# Designing a minibinder against a myo-inositol monophosphatase

How can a binder grip a surface where charged side chains lie among nonpolar ones? Covering nonpolar groups is generally favorable, but taking water away from a charge is costly unless a partner replaces it. That is the problem at this largely helical site on myo-inositol-1(or 4)-monophosphatase from Micrococcaceae. All structures and outcomes here are predictions, with no measured affinities behind them.

Target sequence: MTEVTTAELLQVAKDSAAAGARVLAGRDPSKFSENMKSGDTDLVTEFDFAAESAVREAILLARPRDVITGEELAPAIPEQASGYRWSVDPLDGTMNFIRNIAYYCTSVAVAGPDGAWLAGVVTAPALNRSYFASLGAGAWVEEVSPDGTLATKELKGPKQQRTGKLLSTSLTYVPEMQARLIGELEARMTGFGDFRRLGSAALELCAIADGGLDAYLEYGLNEHDFAAGALIAEEAGAWVRRPELSSALNGLPPREESLAAWTAASIPELAGTFSPETFSPEG

Starting binder: SSIDDLWEIFEDAMIEVAMEFGVKDEEKAREKLKKLKEKYEEQMEEIEESGDDDDDDDDEDGLTKEQRKKALNLFYKIFQEMMRELRQ

Computed backbone of the complex, before any changes:
């Protein structure tokens, strides 16, 4: 009888993203490099594990029958699942986090029983910002000023009348694909004044929602990389394209190096610039 | 062992999250984790012994990506068991 509301789901998403972001905010370079020659991989994995564990605990406190999928840990699948499913990325922007560049986040989204994305939150502790949306309620950002004052602002999406538009995109580390993607970037720059490669897919999607970027394109994202940010961008009025990913409940699709799995967001006017000829989903 | 080395890195993370979510006595939590680690020692040995001889991806202290993933999921199972016992 009792139905959960999207407002309640959004609050759980906010609480859980905040829990993960608090783990990330505990980053202290002196603790990383104390007495051990552990690789950066082990330190990042510790933070990923702790952040994902914290997000999961926060979700389970409120939603003990929901399915949880994430980057690091196997899906949490209760015996009598509610039909709601959470997609969690405890740390987006891994290299930025390792290098102490303040552009990384925890990302949490929830889908309903029919697969529709209902709420999403992207919390960036180093920026003192939390982006959020729920289906049909628009997109928002909360910022905490240095004196602890909380301000909330509606995100109005990209502006359609700019000259010198910004494209945000990424390159892969595979040399053959990297050369191809550099060539694609060159061709696409005809329509843009400059580009960015900021290092966090979730935050780049939020920057589309915020109007700071005009277009975003990235290949090979998994669901947890884009689920919250794509909803936030879409609720702000951006055009969004999500890849179609096949998945099982017990796991996310493997991280794809295939160019066919692409994610994009932009002003609606630019949607045509992602045609097959200028955009290569290789398939 | 390589899994024991990994556990030592993660033990503090499990305790920090536990303390945030209702566990109040850090020393009791550490004692519980030690006992649970012992309880699951056979599974840890099985993971350690499951490494294949494909040596090109596995420069990180002898654990493959698959072994590491299995180890982290076992650690999370242990963490959840600790939480169930100490919250009550």
């Amino acid at each position: 009888m009792t139905e959960v509301t999207t407002a309640e789901l959004l609050q759980v998403a906010k609480d859980s993203a905040a829990a993960g972001a608090r783990v990330l905010a505990g980053r202290d370079p002196s603790k990383f490099s104390e007495n051990m020659k552990s690789g950066d991989t082990d330190l990042v994995t510790e933070f990923d594990f702790a952040a994902e564990s914290a997000v999961r605990e926060a979700i389970l406190l409120a939603r003990p029958r929901d399915v949880i999928t994430g980057e690091e840990l196997a899906p949490a699948i209760p015996e009598q699942a509610s039909g709601y499913r959470w997609s969690v990325d405890p740390l987006d922007g891994t290299m930025n986090f390792i290098r102490n560049i303040a552009y990384y986040c925890t990302s949490v989204a929830v889908a309903g029983p029919d697969g529709a994305w209902l709420a999403g939150v992207v919390t960036a502790p180093a920026l003192n910002r939390s982006y959020f949306a729920s289906l049909g309620a628009g997109a928002w950002v909360e910022e905490v000023s240095p004196d602890g004052t909380l301000a909330t602002k509606e995100l109005k999406g990209p502006k359609q009348q700019r000259t010198g538009k910004l494209l945000s995109t990424s390159l892969t580390y595979v040399p053959e694909m990297q050369a191809r993607l550099i060539g694609e970037l060159e061709a696409r720059m005809t329509g843009f004044g400059d580009f960015r490669r900021l290092g966090s897919a979730a935050l780049e999607l939020c920057a589309i929602a915020d109007g700071g970027l005009d277009a975003y394109l990235e290949y090979g994202l998994n669901e947890h990389d884009f689920a919250a940010g794509a909803l936030i961008a879409e609720e702000a009025g951006a055009w969004v394209r999500r890849p179609e990913l096949s998945s099982a409940l017990n796991g996310l699709p493997p991280r794809e190096e295939s160019l066919a799995a692409w994610t994009a967001a932009s002003i609606p006017e630019l949607a045509g610039t992602f045609s097959p000829e200028t955009f290569s989903p290789e398939g | 062992s390589s899994i024991d080395d990994l556990w030592e890195i993660f033990e503090d993370a499990m305790i920090e999250v536990a303390m945030e979510f209702g566990v109040k006595d850090e020393e009791k939590a550490r004692e519980k984790l030690k006992k649970l680690k012992e309880k699951y020692e056979e599974q840890m040995e099985e993971i350690e012994e499951s490494g294949d001889d494909d040596d090109d991806d596995d420069d990180e202290d002898g654990l493959t990506k698959e072994q590491r993933k299995k180890a982290l999921n076992l650690f999370y199972k242990i963490f959840q068991e600790m939480m169930r016992e100490l919250r009550q």

The 88-residue binder meets the target with its first and third helices. Each trial edits the best binder so far, called the baseline.

## Trial 1

Problem: On the binder's first helix, Leu6 grazes target Asp42, Ile9 meets target Asp42 and Glu46, and Ala13 touches that same glutamate. What follows from changing leucine 6 to tyrosine, isoleucine 9 to lysine and alanine 13 to phenylalanine?

Solution: The predicted effect is positive, and all three edits enter the baseline. Tyr6 brushes target Thr45, Lys9 forms a salt bridge with target Asp42 as binder Arg68 loses its own, and Phe13 spreads over target Glu46, Phe47 and Ala50. Charge pairing and broader nonpolar coverage may both help, though no edit is isolated.

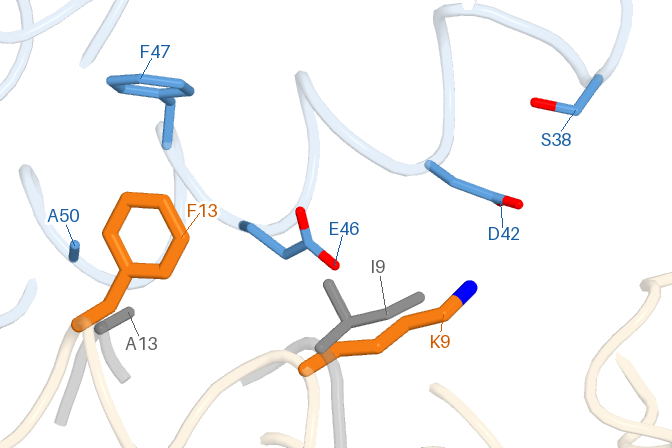
Isoleucine 9 to lysine and alanine 13 to phenylalanine, with old side chains gray, new ones orange, and target residues, including Asp42, Glu46, Phe47 and Ala50, blue. These views use one predicted model apiece and draw its polar contacts as dashes; some don't hold up in repeat predictions, and the text doesn't count them.

## Trial 2

Problem: Binder Glu20 pairs with target Arg22, and Phe75, on the binder's third helix, rests against target Phe49. How do glutamate 20 to arginine and phenylalanine 75 to methionine fare?

Solution: The variant scores far below the baseline. Met75 still reaches target Phe49, but Arg20 puts a positive charge beside target Arg22. Trading attraction for repulsion probably contributes.

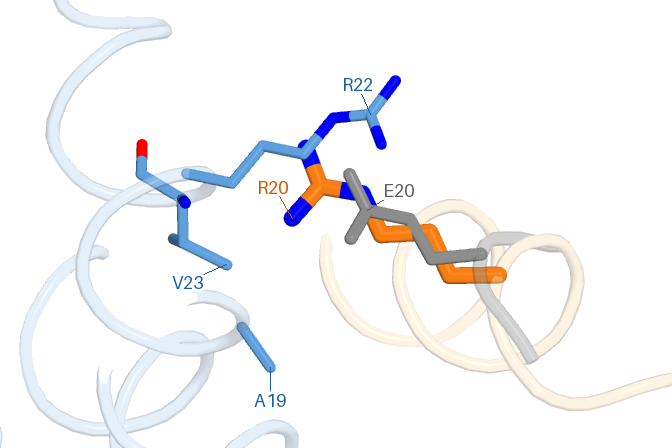
Glutamate 20 to arginine, near target Ala19, Arg22 and Val23.

## Trial 3

Problem: Binder Lys9 contacts target Asp42 and Glu46, Met14 touches target Phe49, and Asn73 hydrogen-bonds to target Ala74's backbone. What about lysine 9 to arginine, methionine 14 to phenylalanine and asparagine 73 to tyrosine?

Solution: The set is computed to be strongly unfavorable. Arg9 and Phe14 keep their predecessors' partners, while Tyr73 lies against target Leu73 and Ala74 without the hydrogen bond. That loss, or the added bulk, may be responsible.

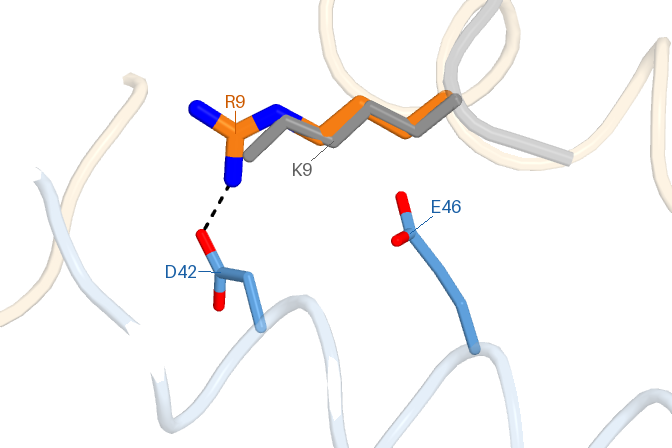
Lysine 9 to arginine, beside target Asp42 and Glu46.

## Trial 4

Problem: Binder Phe10 covers target Thr45, Glu46 and Phe49, and Val17 sits against target Ala50 and Ala54. What comes of phenylalanine 10 to tyrosine and valine 17 to tyrosine?

Solution: The pair is predicted to be highly damaging. Tyr10 loses target Thr45, Tyr17 trades target Ala54 for Val23, and binder Phe13 leaves target Phe47. The larger, hydroxyl-bearing side chains may disturb a close fit.

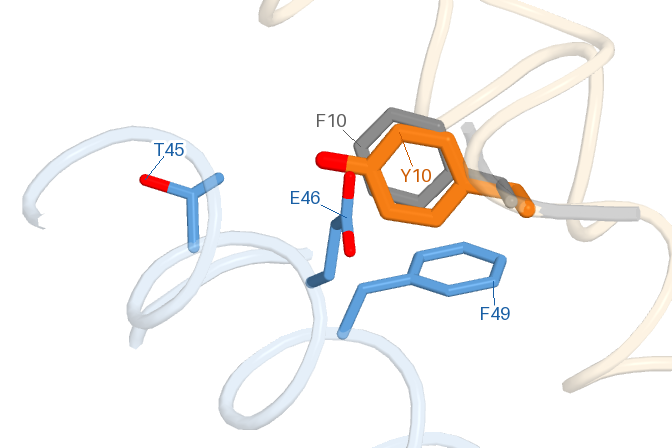
Phenylalanine 10 to tyrosine, with target Thr45, Glu46 and Phe49.

## Trial 5

Problem: Neither Ser2 nor Glu16, on the binder's first helix, steadily contacts the target. What do serine 2 to alanine and glutamate 16 to methionine do?

Solution: They are predicted to be beneficial together and join the baseline. Ala2 makes no steady contact, and Met16 only skims target Val23 and Ala50. Such light contact explains little, though removing a charge near that nonpolar patch, or stabilizing the helix, could help.

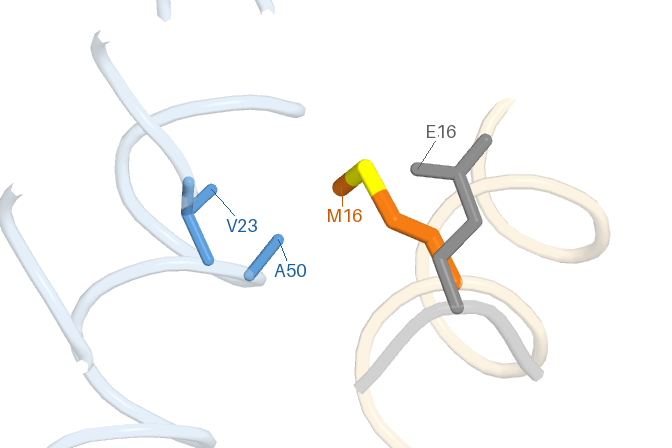
Glutamate 16 to methionine, near target Val23 and Ala50.

## Trial 6

Problem: Binder Phe10 lies on target Thr45, Glu46 and Phe49, while Glu20 pairs with target Arg22. How do phenylalanine 10 to methionine and glutamate 20 to alanine compare with the baseline?

Solution: They score below it. Met10 keeps the same neighbors, but Ala20 has no steady partner. The missing salt bridge is a plausible cost, as is exchanging a rigid ring for a flexible chain.

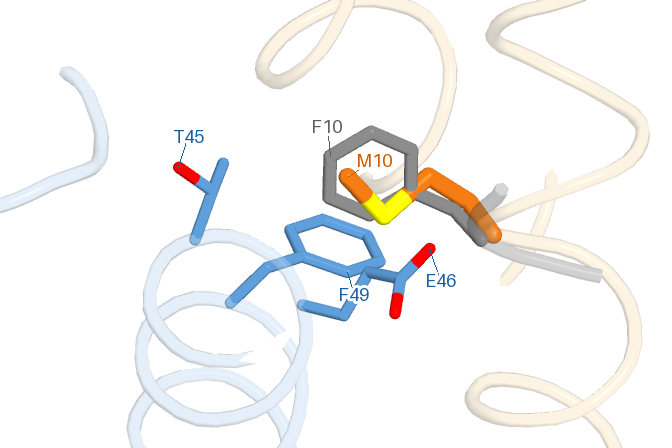
Phenylalanine 10 to methionine, against target Thr45, Glu46 and Phe49.

## Trial 7

Problem: Binder Phe21 spans target Ala54, Glu57, Ala58 and Leu61. What if phenylalanine 21 to asparagine accompanies phenylalanine 10 to methionine, over target Thr45, Glu46 and Phe49?

Solution: The predicted effect is strongly negative. Asn21 makes only glancing contacts, Met10 loses target Thr45, and binder Phe75 leaves target Phe49. A small polar amide probably cannot replace the ring on this mostly nonpolar patch.

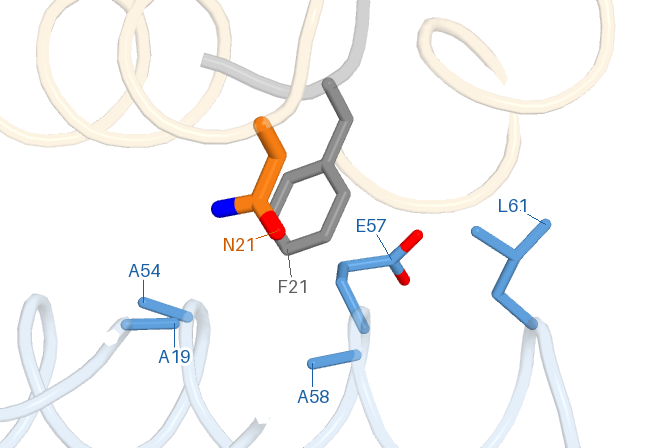
Phenylalanine 21 to asparagine, among target Ala54, Glu57, Ala58 and Leu61.

## Trial 8

Problem: Binder Asp57 lies in a loop without steady target contact. What happens when aspartate 57 to proline joins the same two interface edits, phenylalanine 10 to methionine and phenylalanine 21 to asparagine?

Solution: This too scores far below the baseline. Pro57 finds no steady partner, Asn21 hardly reaches the target, and Met10 again misses target Thr45. The loop edit apparently cannot offset losing both rings.

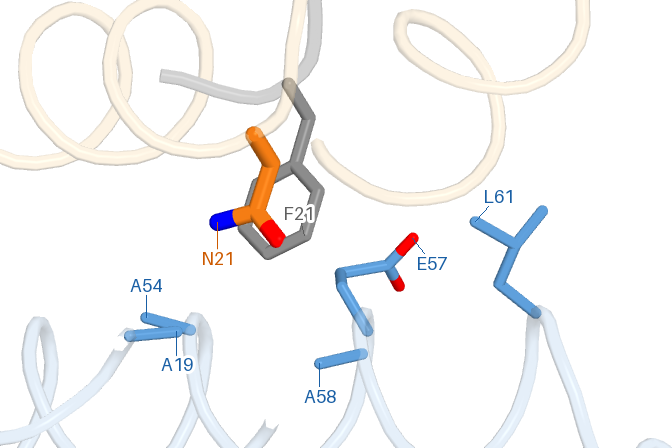
Phenylalanine 21 to asparagine, with target Ala54, Glu57 and Ala58.

## Trial 9

Problem: Binder Glu20 pairs with target Arg22, Phe21 covers the patch around target Ala58, and binder loop residue Asp58 has no steady contact. What of glutamate 20 to alanine, phenylalanine 21 to asparagine and aspartate 58 to threonine?

Solution: The combination is computed to be unfavorable. The salt bridge disappears, Asn21 touches only lightly, and Thr58 gains no partner. The penalty is milder than in trials 7 and 8, perhaps because binder Phe10 remains.

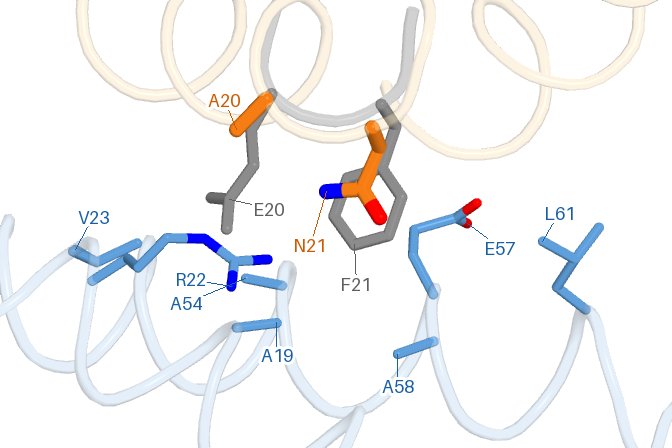
Phenylalanine 21 to asparagine and glutamate 20 to alanine, near target Arg22, Ala54, Glu57 and Ala58.

## Trial 10

Problem: Binder Phe13 covers target Glu46, Phe47 and Ala50; Asn73 meets target Leu73 and hydrogen-bonds to target Ala74; Arg87 pairs with target Glu57 and touches target Leu61. How do phenylalanine 13 to isoleucine, asparagine 73 to glutamine and arginine 87 to methionine fare?

Solution: They are predicted to be severely deleterious. Ile13 trades target Phe47 for Phe49, Gln73 loses the hydrogen bond, and Met87 loses steady contact. Any of these could matter; glutamine may be too long to position its amide.

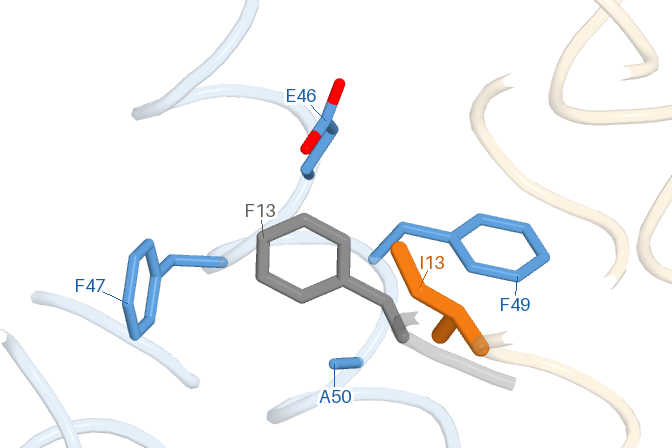
Phenylalanine 13 to isoleucine, with target Glu46, Phe47, Phe49 and Ala50.

## Trial 11

Problem: Binder Met14 and Leu72 touch target Phe49, and Glu20 pairs with target Arg22. What results from methionine 14 to arginine, glutamate 20 to aspartate and leucine 72 to alanine?

Solution: A large negative effect is predicted. Asp20 keeps the salt bridge and Ala72 still meets target Phe49, but Arg14 has no steady contact. Thinner nonpolar cover around that ring is a likely cost.

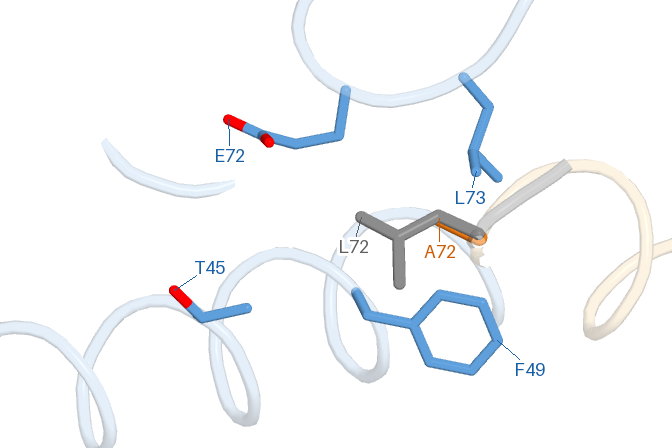
Leucine 72 to alanine, near target Thr45, Phe49, Glu72 and Leu73.

## Trial 12

Problem: Binder Phe21 and Arg87 both contact target Glu57 and Leu61, while Gln80 grazes target Leu60. What about phenylalanine 21 to leucine, glutamine 80 to tyrosine and arginine 87 to isoleucine?

Solution: The set is predicted to be neutral, and the baseline stays. Leu21 retains only target Glu57, Tyr80 settles against target Leu60, and Ile87 keeps target Leu61. Binder Arg84 takes over the salt bridge to target Glu57, so gains may balance losses.

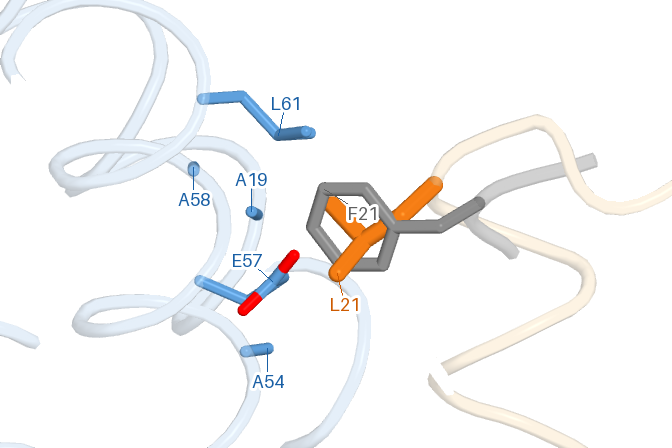
Phenylalanine 21 to leucine, beside target Ala54, Glu57, Ala58 and Leu61.

## Trial 13

Problem: Binder Phe21 rests on target Ala54, Glu57, Ala58 and Leu61, and Leu72 on target Phe49. What do phenylalanine 21 to tryptophan and leucine 72 to phenylalanine bring?

Solution: Together they are computed to be very unfavorable. Trp21 gains target Ala19 but loses target Ala54 and Leu61, while Phe72 leaves target Phe49 for target Thr45 and Glu72. The larger side chains may not fit the original spaces.

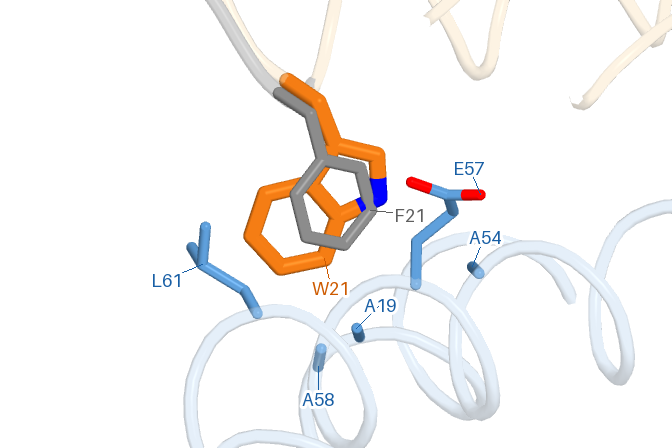
Phenylalanine 21 to tryptophan, with target Ala19, Ala54, Glu57 and Leu61.

## Trial 14

Problem: Binder Val17 meets target Ala50 and Ala54, Asn73 hydrogen-bonds to target Ala74, and Arg87 pairs with target Glu57. What follows from valine 17 to tyrosine, asparagine 73 to lysine and arginine 87 to asparagine?

Solution: The variant scores far below the baseline. It cannot be placed reliably on the target, so contacts offer no explanation. Crowding by Tyr17, also present in trial 4, is one possibility.

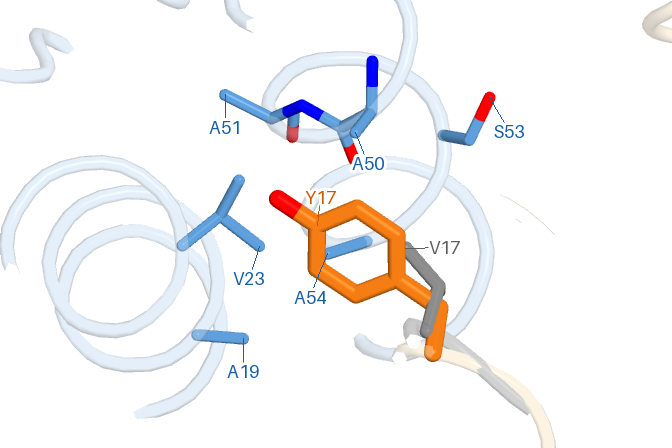
Valine 17 to tyrosine, overlaid on the baseline's pose near target Val23, Ala50 and Ala54.

## Trial 15

Problem: Binder Phe10 lies by target Phe49, while Phe21 and Met83 both touch target Glu57. How do phenylalanine 10 to lysine, phenylalanine 21 to lysine and methionine 83 to isoleucine fare?

Solution: They are predicted to be severely damaging. No dependable bound arrangement emerges, leaving the new contacts unknown. Putting charges where rings covered nonpolar surface is plausibly costly.

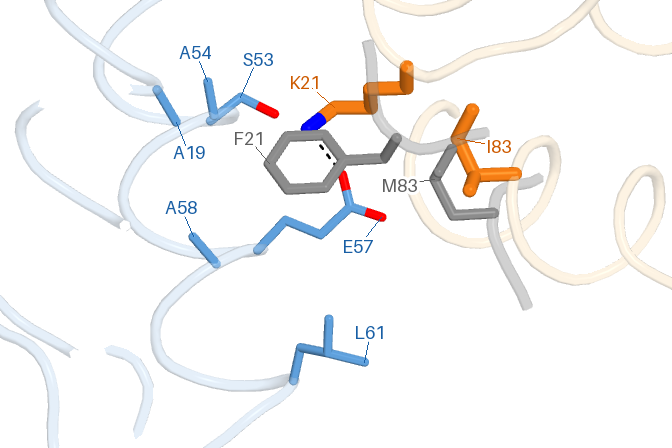
Phenylalanine 21 to lysine and methionine 83 to isoleucine, with target Ser53, Ala54, Glu57 and Leu61.

## Trial 16

Problem: Binder Trp7 has no steady target contact, and in this baseline Lys9's only steady partner is target Glu46. What comes of tryptophan 7 to phenylalanine, lysine 9 to isoleucine and, opposite target Arg22, glutamate 20 to alanine?

Solution: The predicted effect is negative. Phe7 remains without a partner and Ile9 still touches target Glu46, but Ala20 cannot pair with target Arg22. That loss, shared with trials 6 and 9, seems the likeliest cause.

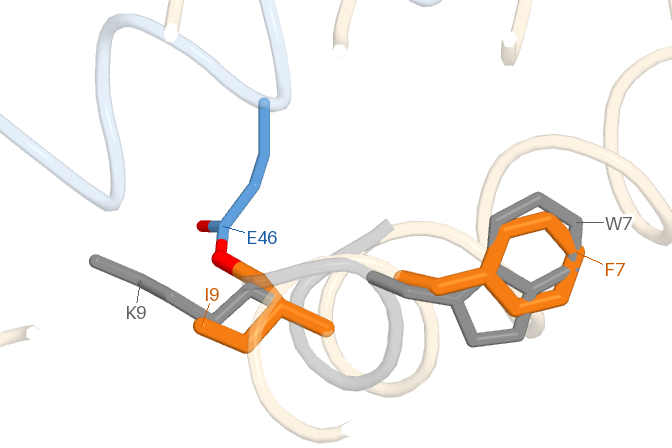
Lysine 9 to isoleucine and tryptophan 7 to phenylalanine, with target Glu46.

## Trial 17

Problem: Binder Lys9 touches target Glu46, Phe10 covers target Thr45, Glu46 and Phe49, and Gln80 skims target Leu60. What about lysine 9 to arginine, phenylalanine 10 to methionine and glutamine 80 to methionine?

Solution: The result scores below the baseline. Arg9 gains a salt bridge with target Glu46, Met10 keeps the ring's partners, Met80 meets target Glu57, and binder Phe79 loses target Ser53. These contacts do not clearly explain the drop, although every variant carrying Met10 falls short.

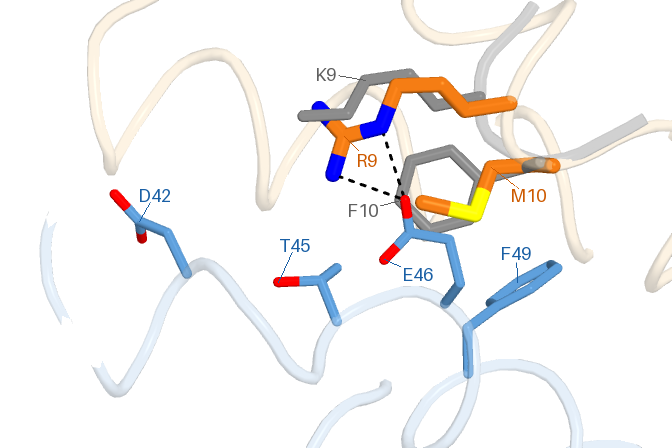
Phenylalanine 10 to methionine and lysine 9 to arginine, near target Asp42, Thr45, Glu46 and Phe49.

## What this target wants

The best design comes from trial 5. It carries serine 2 to alanine, leucine 6 to tyrosine, isoleucine 9 to lysine, alanine 13 to phenylalanine and glutamate 16 to methionine. It scores far above the start, with a confidently predicted interface.

Final binder: SAIDDYWEKFEDFMIMVAMEFGVKDEEKAREKLKKLKEKYEEQMEEIEESGDDDDDDDDEDGLTKEQRKKALNLFYKIFQEMMRELRQ

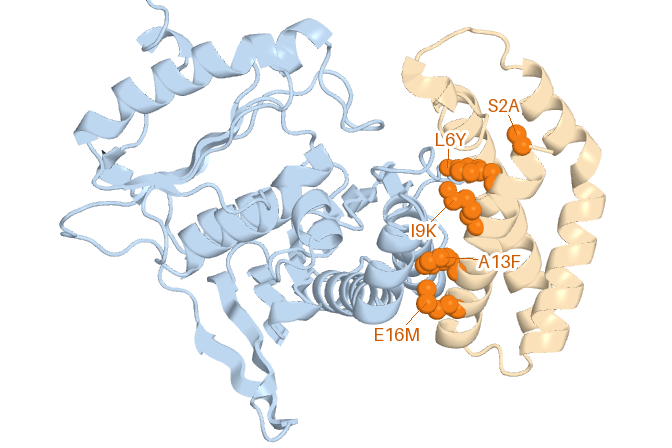
The final complex, with the target pale blue, the binder pale orange and side chains that differ from the start as orange spheres.

Because edits come in groups, preferences at single positions are inferences. On the binder's first helix, the predictions favor phenylalanines at 10, 13 and 21, a compact valine at 17 against target Ala50 and Ala54, and glutamate at 20 opposite target Arg22. They also favor surrounding target Phe49 with binder Phe10, Met14, Leu72, Phe75 and Tyr76. On the third helix, they favor Asn73 for its hydrogen bond to target Ala74's backbone, and a positive partner for target Glu57, whether binder Arg87 or Arg84.

The predictions weigh against a positive charge or alanine at binder position 20, polar or charged replacements at 10, 14 and 21, methionine at 10, and bulkier rings at 17, 21, 72 and 73.